# Side-chain changes in a nanobody against corrinoid adenosyltransferase

The surface covered by this nanobody lay across helices, strands and loops of its target, a corrinoid adenosyltransferase from Verrucomicrobiota. It combined a nonpolar patch of methionine, leucine and valine with aromatic side chains on the loops and scattered charged groups. All structures and shifts in binding described here were predicted by computation, and none was measured.

Target sequence: MSISTRRGDEGMTDLMFGRRVPKTHPRMATLGAVDELNAALGVVRAGEVPEELREWVDGVQSRLVGLMGVIATHEEDHAKYQEKGYQGITGEDVSWLDDLVQELEQERRNRFRGWSRPGKAGALSGVQLDVARTIGRRAELCSWSVEDEALSVARQFLNRLSDVLWLLAREGEKQG

Starting nanobody: EVQLVESGGGLVQAGGSLRLSCVASGITVRNAFLAWYRQPPGNERDWVATILGSSTAVADSVKGRFTVSRDNAKNTLYLQMNSLEPEDTATYYCWDILRGIWGQGTLVTVSS

Backbone model:
């Protein structure tokens, strides 16, 4: 008798520390969206992109791991998570995004100049980053369904990430 | 089409050690949300360990004896089991939490 049939079919799953929750728990939807975002960023990294763009995408992906850890930790288990010293998401990570926005807008001259249709410039990395942006926006919206103040910085990071991904997409279009 | 394949189980004397492997395909273990579970004979599956990125957790019953790790080059999750006790006898499974995929399991028997 297969465990996957019984356990998966019961509508339950796990958060960190073996904490059982329904598959419909809003943390699971949020984790799924962040996982998809990370995969979409992986597609960008796998392509032919300038090393600097690859490094910025790597920086985002590295921070998403800590963000997922926070989302995957039930509110009753935050003390365990902090005690173990696991990677989280902090104001320094949000500041890193703010610095990147400044770099992309000022040094690279990526500024909002009006509405643009994704794909119009024809650059693959730009299109892929626009896809990642929409996924990141959904992840941020999902995070608001979780009633946990410990996610406040995670939500802030995801919100700022939408602007960063928009700017990275424009930077990717310059490389085409 | 995520697949997880466990191996490394067998018969071991109490106090001994084993290392279980879970080879993944269709996902990259580097950032995956994975767990080890075990099912003692005639009992329900119990959580053993979880890994997400570099963050790990183990059940209190195995703390200090079991560790979880990964080898990204081999796309493999490991469970290192030390100081084994007869109560550790179970079929051990790895599980992709986000995709809901279980492996087929590997049997560990700890003899007194």
């Amino acid at each position: 008798m297969s465990i996957s049939t019984r356990r998966g079919d019961e509508g339950m799953t796990d958060l960190m520390f073996g904490r059982r929750v329904p598959k419909t728990h809003p943390r699971m939807a949020t984790l799924g969206a962040v996982d998809e975002l990370n995969a979409a960023l992986g597609v960008v990294r796998a392509g032919e992109v300038p090393e600097e763009l690859r490094e910025w995408v790597d920086g985002v992906q590295s921070r998403l791991v800590g963000l997922m850890g926070v989302i995957a930790t039930h509110e009753e288990d935050h003390a365990k998570y902090q005690e173990k010293g696991y990677q989280g998401i902090t104001g320094e990570d949000v500041s890193w995004l703010d610095d990147l926005v400044q770099e992309l807008e000022q040094e690279r001259r990526n500024r909002f100049r009006g509405w643009s249709r994704p794909g119009k410039a024809g650059a693959l990395s730009g299109v892929q980053l626009d896809v990642a942006r929409t996924i990141g926006r959904r992840a941020e919206l999902c995070s608001w369904s979780v009633e946990d103040e410990a996610l406040s910085v995670a939500r802030q990071f995801l919100n700022r990430l939408s602007d960063v991904l928009w700017l990275l997409a424009r930077e990717g279009e310059k490389q085409g | 089409e995520v697949q997880l394949v466990e191996s490394g189980g067998g018969l071991v004397q109490a106090g001994g050690s084993l290392r279980l492997s879970c080879v993944a395909s269709g996902i990259t273990v580097r950032n995956a949300f994975l767990a080890w579970y075990r099912q003692p004979p005639g009992n329900e599956r119990d959580w053993v360990a979880t890994i997400l990125g570099s963050s790990t957790a183990v059940a209190d019953s195995v703390k200090g004896r079991f560790t979880v790790s990964r080898d990204n080059a081999k796309n493999t999750l490991y469970l290192q089991m030390n100081s084994l006790e007869p109560e550790d006898t179970a079929t051990y499974y790895c599980w992709d939490i986000l995709r809901g995929i279980w492996g087929q399991g590997t049997l560990v028997t700890v003899s007194s």

Residues are numbered sequentially along each chain, without an antibody numbering scheme, and CDR1, CDR2 and CDR3 are the binder's recognition loops. Each design was made from the running best, initially the starting nanobody, and compared with it.

Design 1. Ser54Val changed a CDR2 serine that had no lasting contact with the target. The result was a predicted gain, and this design became the running best. Valine only grazed target Tyr86, while binder Lys63 no longer sat near the like charge of target Lys84. Relief of that repulsion may have helped, though the contacts offered no firm explanation.

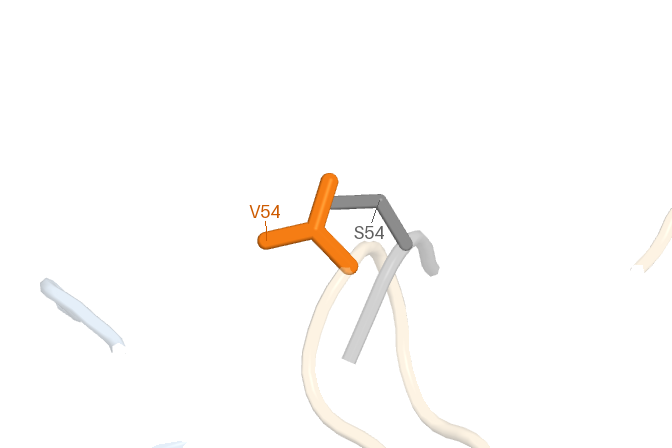
Ser54Val, with the old side chain gray and the new one orange; target residues, blue in close-ups, were too distant to be drawn. In every panel, a dashed line is a polar contact in that particular model; a bond that most other predictions lack is treated as absent in the text.

Design 2. Arg99Tyr replaced the CDR3 arginine that formed a salt bridge with target Asp35. Predicted affinity was about the same, and arginine was retained. Tyrosine made only glancing contact with the aspartate, while binder Asn31 and Tyr37 gained packing against target Val65 and Asp14, respectively. Either the salt bridge contributed little, as is common near solvent, or the added packing offset its loss.

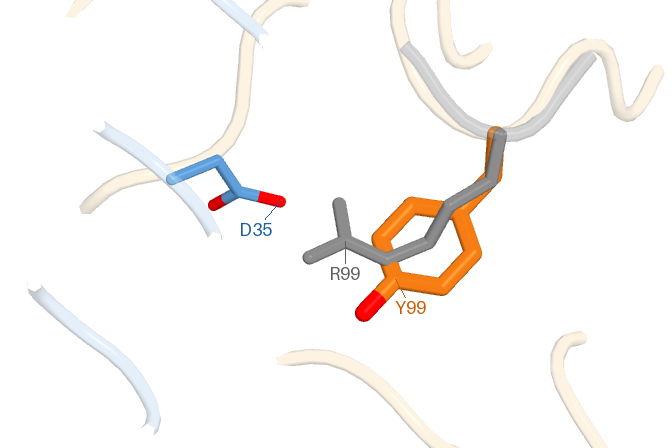
Arg99Tyr beside target Asp35.

Design 3. Ile97Val and Leu98Asp were made together in CDR3, where the isoleucine brushed target Thr13, Asp14 and Met28 and the leucine rested against target Asp35. By the model, this design was far less likely to bind. No reliable binding arrangement emerged. A carboxylate next to target Asp35 could have been repelled, but the effects of the two changes could not be separated.

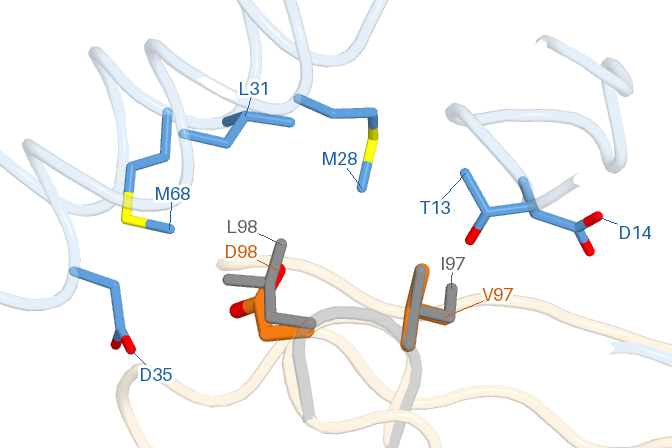
Ile97Val and Leu98Asp laid onto the earlier pose, near target Thr13, Asp14, Met28 and Asp35.

Design 4. Leu98Ile exchanged the leucine lying against target Asp35 for its isomer. A large predicted loss followed. Isoleucine contacted target Leu31 and Asp35, but the binder shifted and its Tyr37 lost packing with target Arg7. Isoleucine branches closer to the backbone than leucine does, so shape probably mattered here as well as nonpolar character.

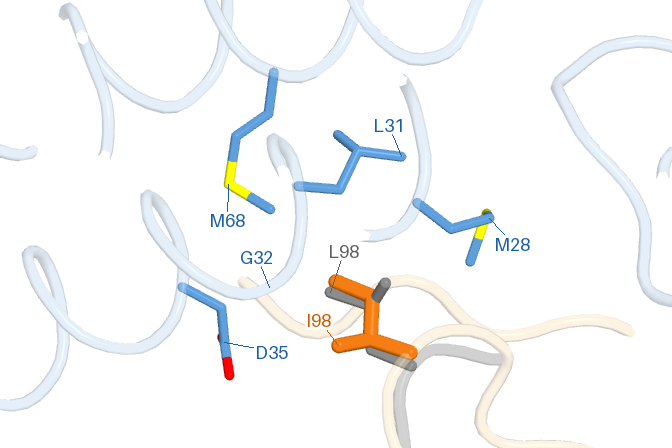
Leu98Ile among target Met28, Leu31, Asp35 and Met68.

Design 5. Thr50Lys put a long, charged side chain in place of a CDR2 threonine that lightly touched target Met16 and Gly18. It was predicted to weaken binding greatly. The binder could not be placed with confidence, perhaps because lysine found neither room nor a compensating charge against this strand.

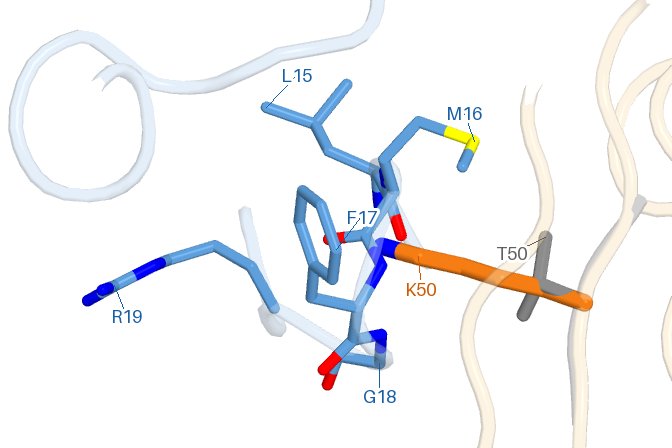
Thr50Lys laid onto the earlier pose, beside target Leu15 through Arg19.

Design 6. Leu52Ile altered the CDR2 leucine seated on target Met68 and Gly69. Predicted affinity was much lower. Isoleucine kept target Met68 but traded Gly69 for Met16, and binder Phe33 and Trp95 lost their packing with target Leu15 and Thr13, respectively. The altered branching seemed to unsettle neighboring contacts, at a cost that a new hydrogen bond from binder Ser55 to the backbone of target Gln87 did not repay.

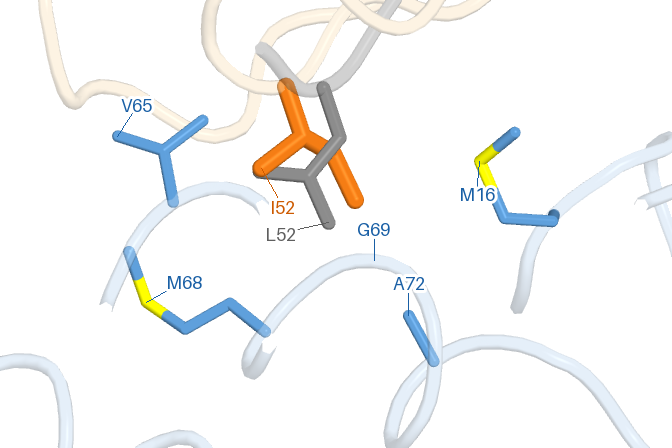
Leu52Ile with target Met16, Met68 and Gly69.

Design 7. Phe33Ile removed the CDR1 aromatic ring nestled among target Leu15, Met16 and Ala72. The design was far inferior by the score. Isoleucine met target Met68 instead, the binder moved, and its Leu52 and Ala57 came away from target Met68 and Phe17, respectively. A shorter, branched side chain probably could not span the nonpolar patch as the flat ring had.

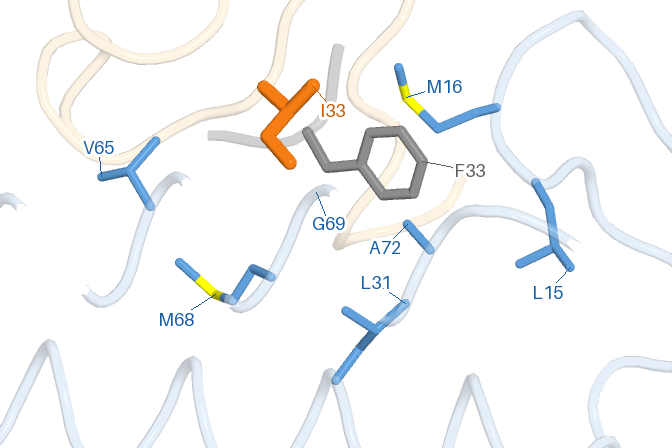
Phe33Ile among target Leu15, Met16, Met68 and Ala72.

Design 8. Leu52Phe enlarged the leucine that lay on target Met68 and Gly69. This brought a predicted loss. In a shifted complex, the ring contacted target Met16, Tyr81 and Tyr86, while binder Phe33 took over the leucine's former partners and left target Leu15. The extra bulk apparently rearranged an interface that leucine had fitted better.

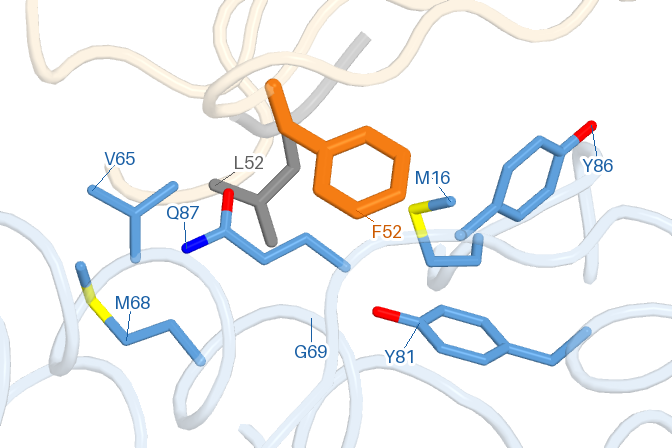
Leu52Phe with target Met16, Met68, Gly69, Tyr81 and Tyr86.

Design 9. Thr50Leu introduced a larger, nonpolar residue where threonine skimmed target Met16 and Gly18. The model rated it much less likely to bind. The nanobody adopted a different pose, with the leucine against target Val65. Since charged and nonpolar replacements had both fared badly, limited space was the likeliest shared cause.

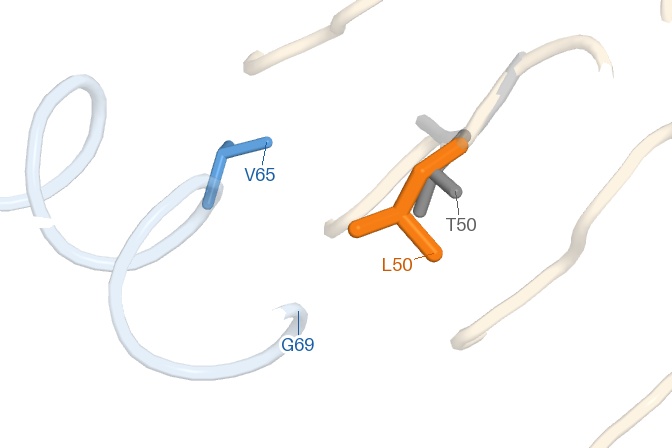
Thr50Leu near target Val65 and Gly69, with the old binder laid onto the new pose.

Design 10. Phe33Asn substituted a small amide for the ring that contacted target Leu15, Met16 and Ala72. The predicted loss was large, and no dependable pose was found. Asparagine offers little nonpolar surface and is costly to bury without hydrogen-bond partners. Together with the isoleucine result, this suggested that the site needed both the size and the nonpolar face of phenylalanine.

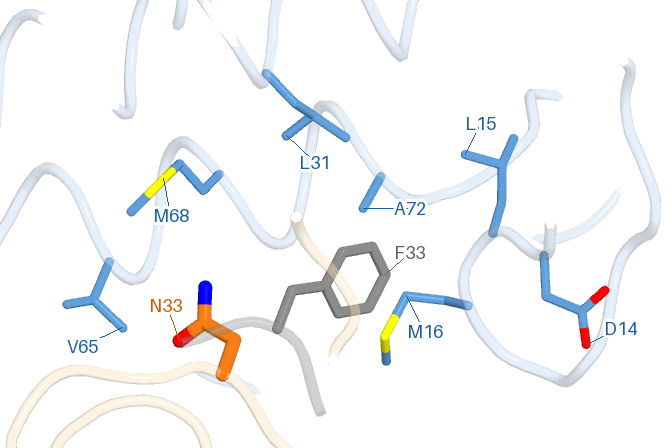
Phe33Asn with target Leu15, Met16 and Ala72.

Design 11. Thr56Pro changed a CDR2 threonine that hydrogen-bonded to target Tyr86 through both backbone and side chain. Predicted affinity fell sharply. The backbone bond survived and the side-chain bond did not, while the binder shifted and its Phe33 slipped off target Leu15. Proline restricts backbone geometry, which may have distorted how the loop sat.

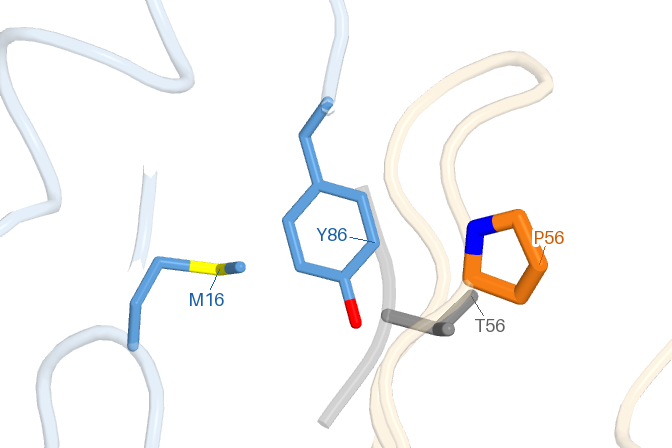
Thr56Pro beside target Met16 and Tyr86.

Design 12. Thr56Ile replaced the same threonine, the hydrogen-bond partner of target Tyr86, with a nonpolar residue. It was predicted to strengthen binding and joined Ser54Val in the running best. The backbone bond remained. Binder Asn31, Tyr37 and Thr50 gained packing with target Val65, Asp14 and Met16, respectively, although binder Tyr37 left target Arg7. The hydroxyl thus appeared dispensable, and isoleucine, branched like threonine, may have preserved the backbone shape while allowing closer seating.

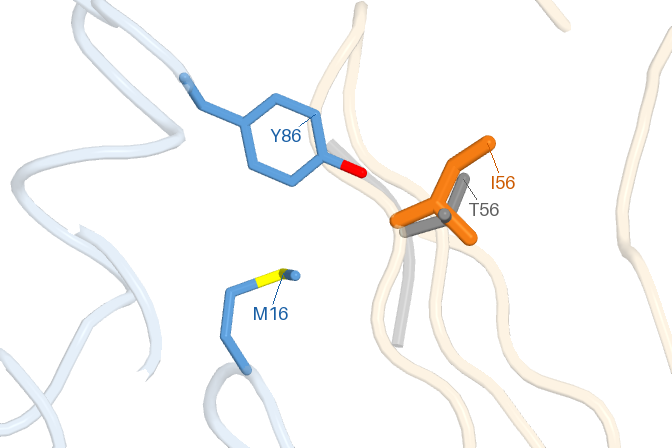
Thr56Ile beside target Met16 and Tyr86.

Design 13. Gly53Arg and Arg99Ser changed a CDR2 glycine that grazed target Val65 and the CDR3 arginine paired with target Asp35. The combination was far inferior by the score. The new arginine pressed against target Val65, the serine found no steady partner, and the binder shifted, its Asn31 leaving target Val65 and its Leu52 leaving target Gly69. Crowding in CDR2 was a plausible cause, though the CDR3 change could also have contributed.

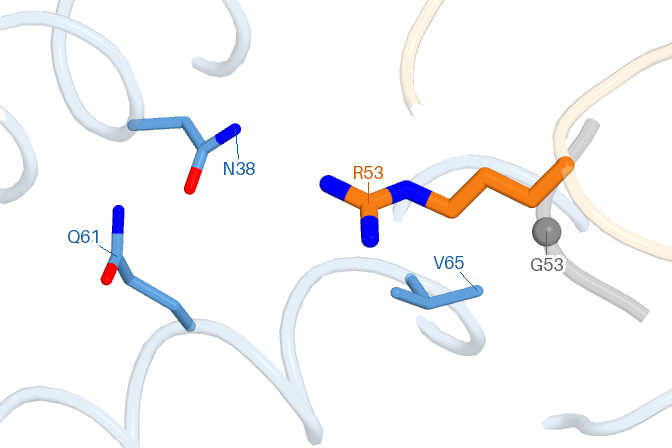
Gly53Arg near target Asn38, Gln61 and Val65.

Design 14. Gly53Ser alone added a small side chain to the glycine at the edge of target Val65. Predicted affinity was again much lower. Serine contacted that valine, but binder Asn31, Thr50 and Leu52 lost packing with target Val65, Met16 and Gly69, respectively. Even a small side chain seemed to displace its neighbors, or the loop may have needed a backbone conformation that favors glycine.

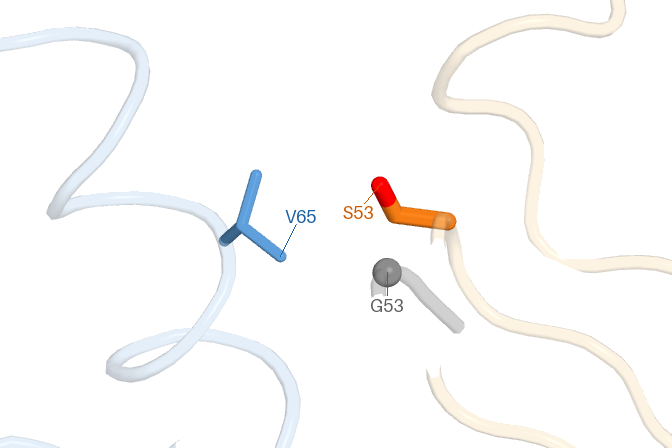
Gly53Ser next to target Val65.

Design 15. Ile97Arg placed a positive charge in CDR3, where isoleucine now lay against target Asp14. It was predicted to weaken binding severely, and the model gave no trustworthy complex. Although arginine can pair with aspartate, its length and charge probably did not suit a site that had held a compact nonpolar residue.

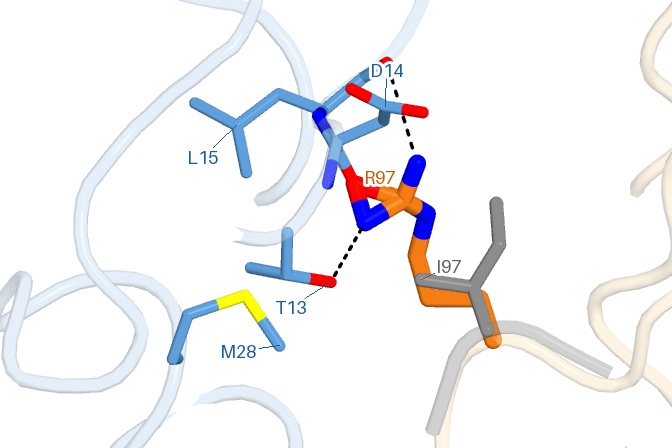
Ile97Arg with target Thr13, Asp14, Leu15 and Met28.

Design 16. Ala57Ser added a hydroxyl to the CDR2 alanine resting on target Phe17. By the model, the design was far less likely to bind. Serine kept that contact and added packing and hydrogen bonds with target Tyr86. However, the binder shifted, its Phe33 left target Leu15, and its Lys63 approached target Lys84. The new bonds apparently did not make up for poorer packing and charge repulsion elsewhere.

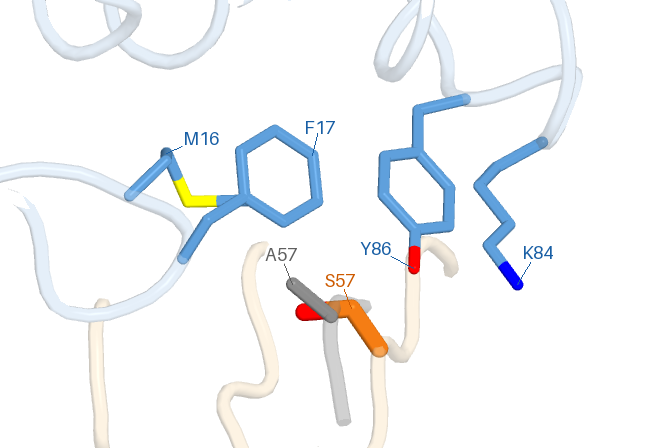
Ala57Ser among target Met16, Phe17, Lys84 and Tyr86.

Design 17. Arg30Ile removed a CDR1 arginine that formed a salt bridge with target Asp58 while lying near the like charge of target Arg45. The outcome was a predicted loss. Isoleucine scarcely reached target Val65, and binder Trp102 lost packing with target Arg7. The salt bridge had probably been worth more than the nearby repulsion cost.

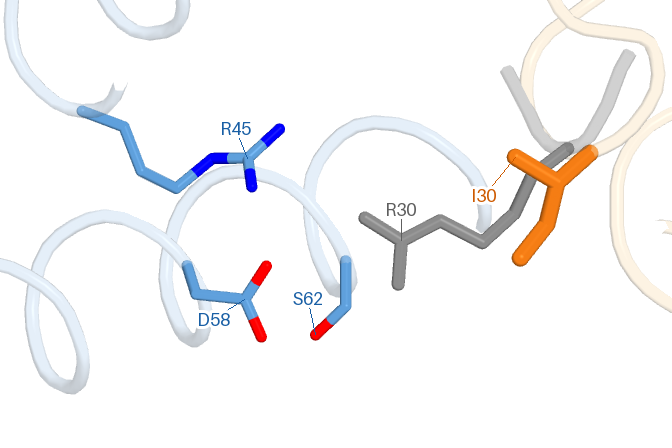
Arg30Ile with target Arg45, Asp58 and Ser62.

Design 18. Asn31Phe and Ser55Ala changed a CDR1 asparagine in contact with target Val65 and a CDR2 serine lying against target Met16 and Tyr86. Predicted affinity was higher, and both changes entered the running best. Phenylalanine spread across target Asn38, Gln61 and Val65, alanine kept the contact with target Tyr86, and binder Arg30 gained a hydrogen bond to target Ser62. Broader coverage of the helices may have helped, but neither change was tested alone.

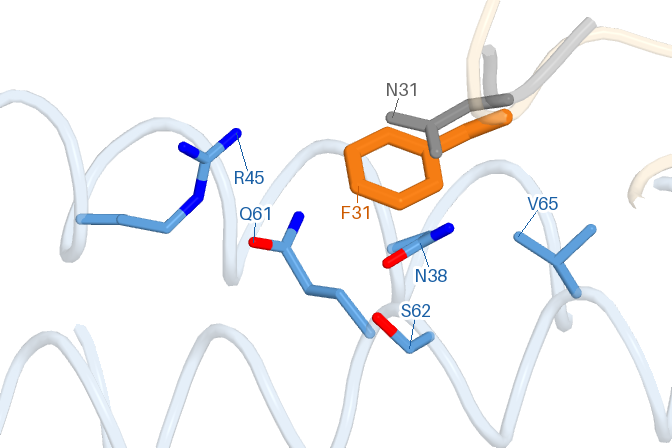
Asn31Phe among target Asn38, Gln61, Ser62 and Val65.

The best design overall was design 18, which carried Asn31Phe, Ser54Val, Ser55Ala and Thr56Ile. By the model, it was far more likely to bind than the starting nanobody, and its interface was predicted with confidence.

Final nanobody: EVQLVESGGGLVQAGGSLRLSCVASGITVRFAFLAWYRQPPGNERDWVATILGVAIAVADSVKGRFTVSRDNAKNTLYLQMNSLEPEDTATYYCWDILRGIWGQGTLVTVSS

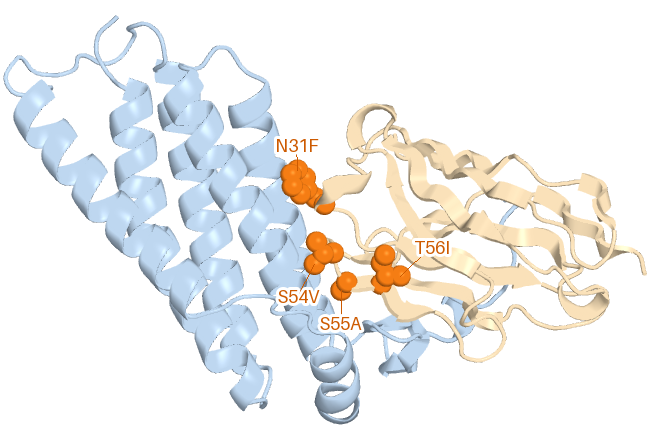
The whole final complex, with the target pale blue, the binder pale orange and the side chains that differ from the start as orange spheres.

For this target, the predictions favored a closely fitted nonpolar center: binder Phe33 against target Leu15, Met16, Leu31 and Ala72, binder Leu52 on target Met68 and Gly69, and binder Leu98 against target Leu31 and Asp35. They preferred compact residues at binder Thr50, Gly53 and Ala57, and isoleucine over arginine at binder position 97. Binder Tyr37, Trp47 and Trp95 also held the stretch from target Thr13 to Gly18, but were never varied.

Around that center, the predictions favored binder Arg30 paired with target Asp58, valine at binder position 54, and isoleucine at 56 with its backbone bonded to target Tyr86. Binder Phe31 and Ala55 were favored as a pair, while position 99 accepted arginine or tyrosine. The changes to avoid, by the model, were loss of the ring at binder position 33, altered branching at 52 or 98, added bulk at 50, 52 or 53, proline at 56, and a hydroxyl at 57, whose extra hydrogen bonds came with poorer central packing.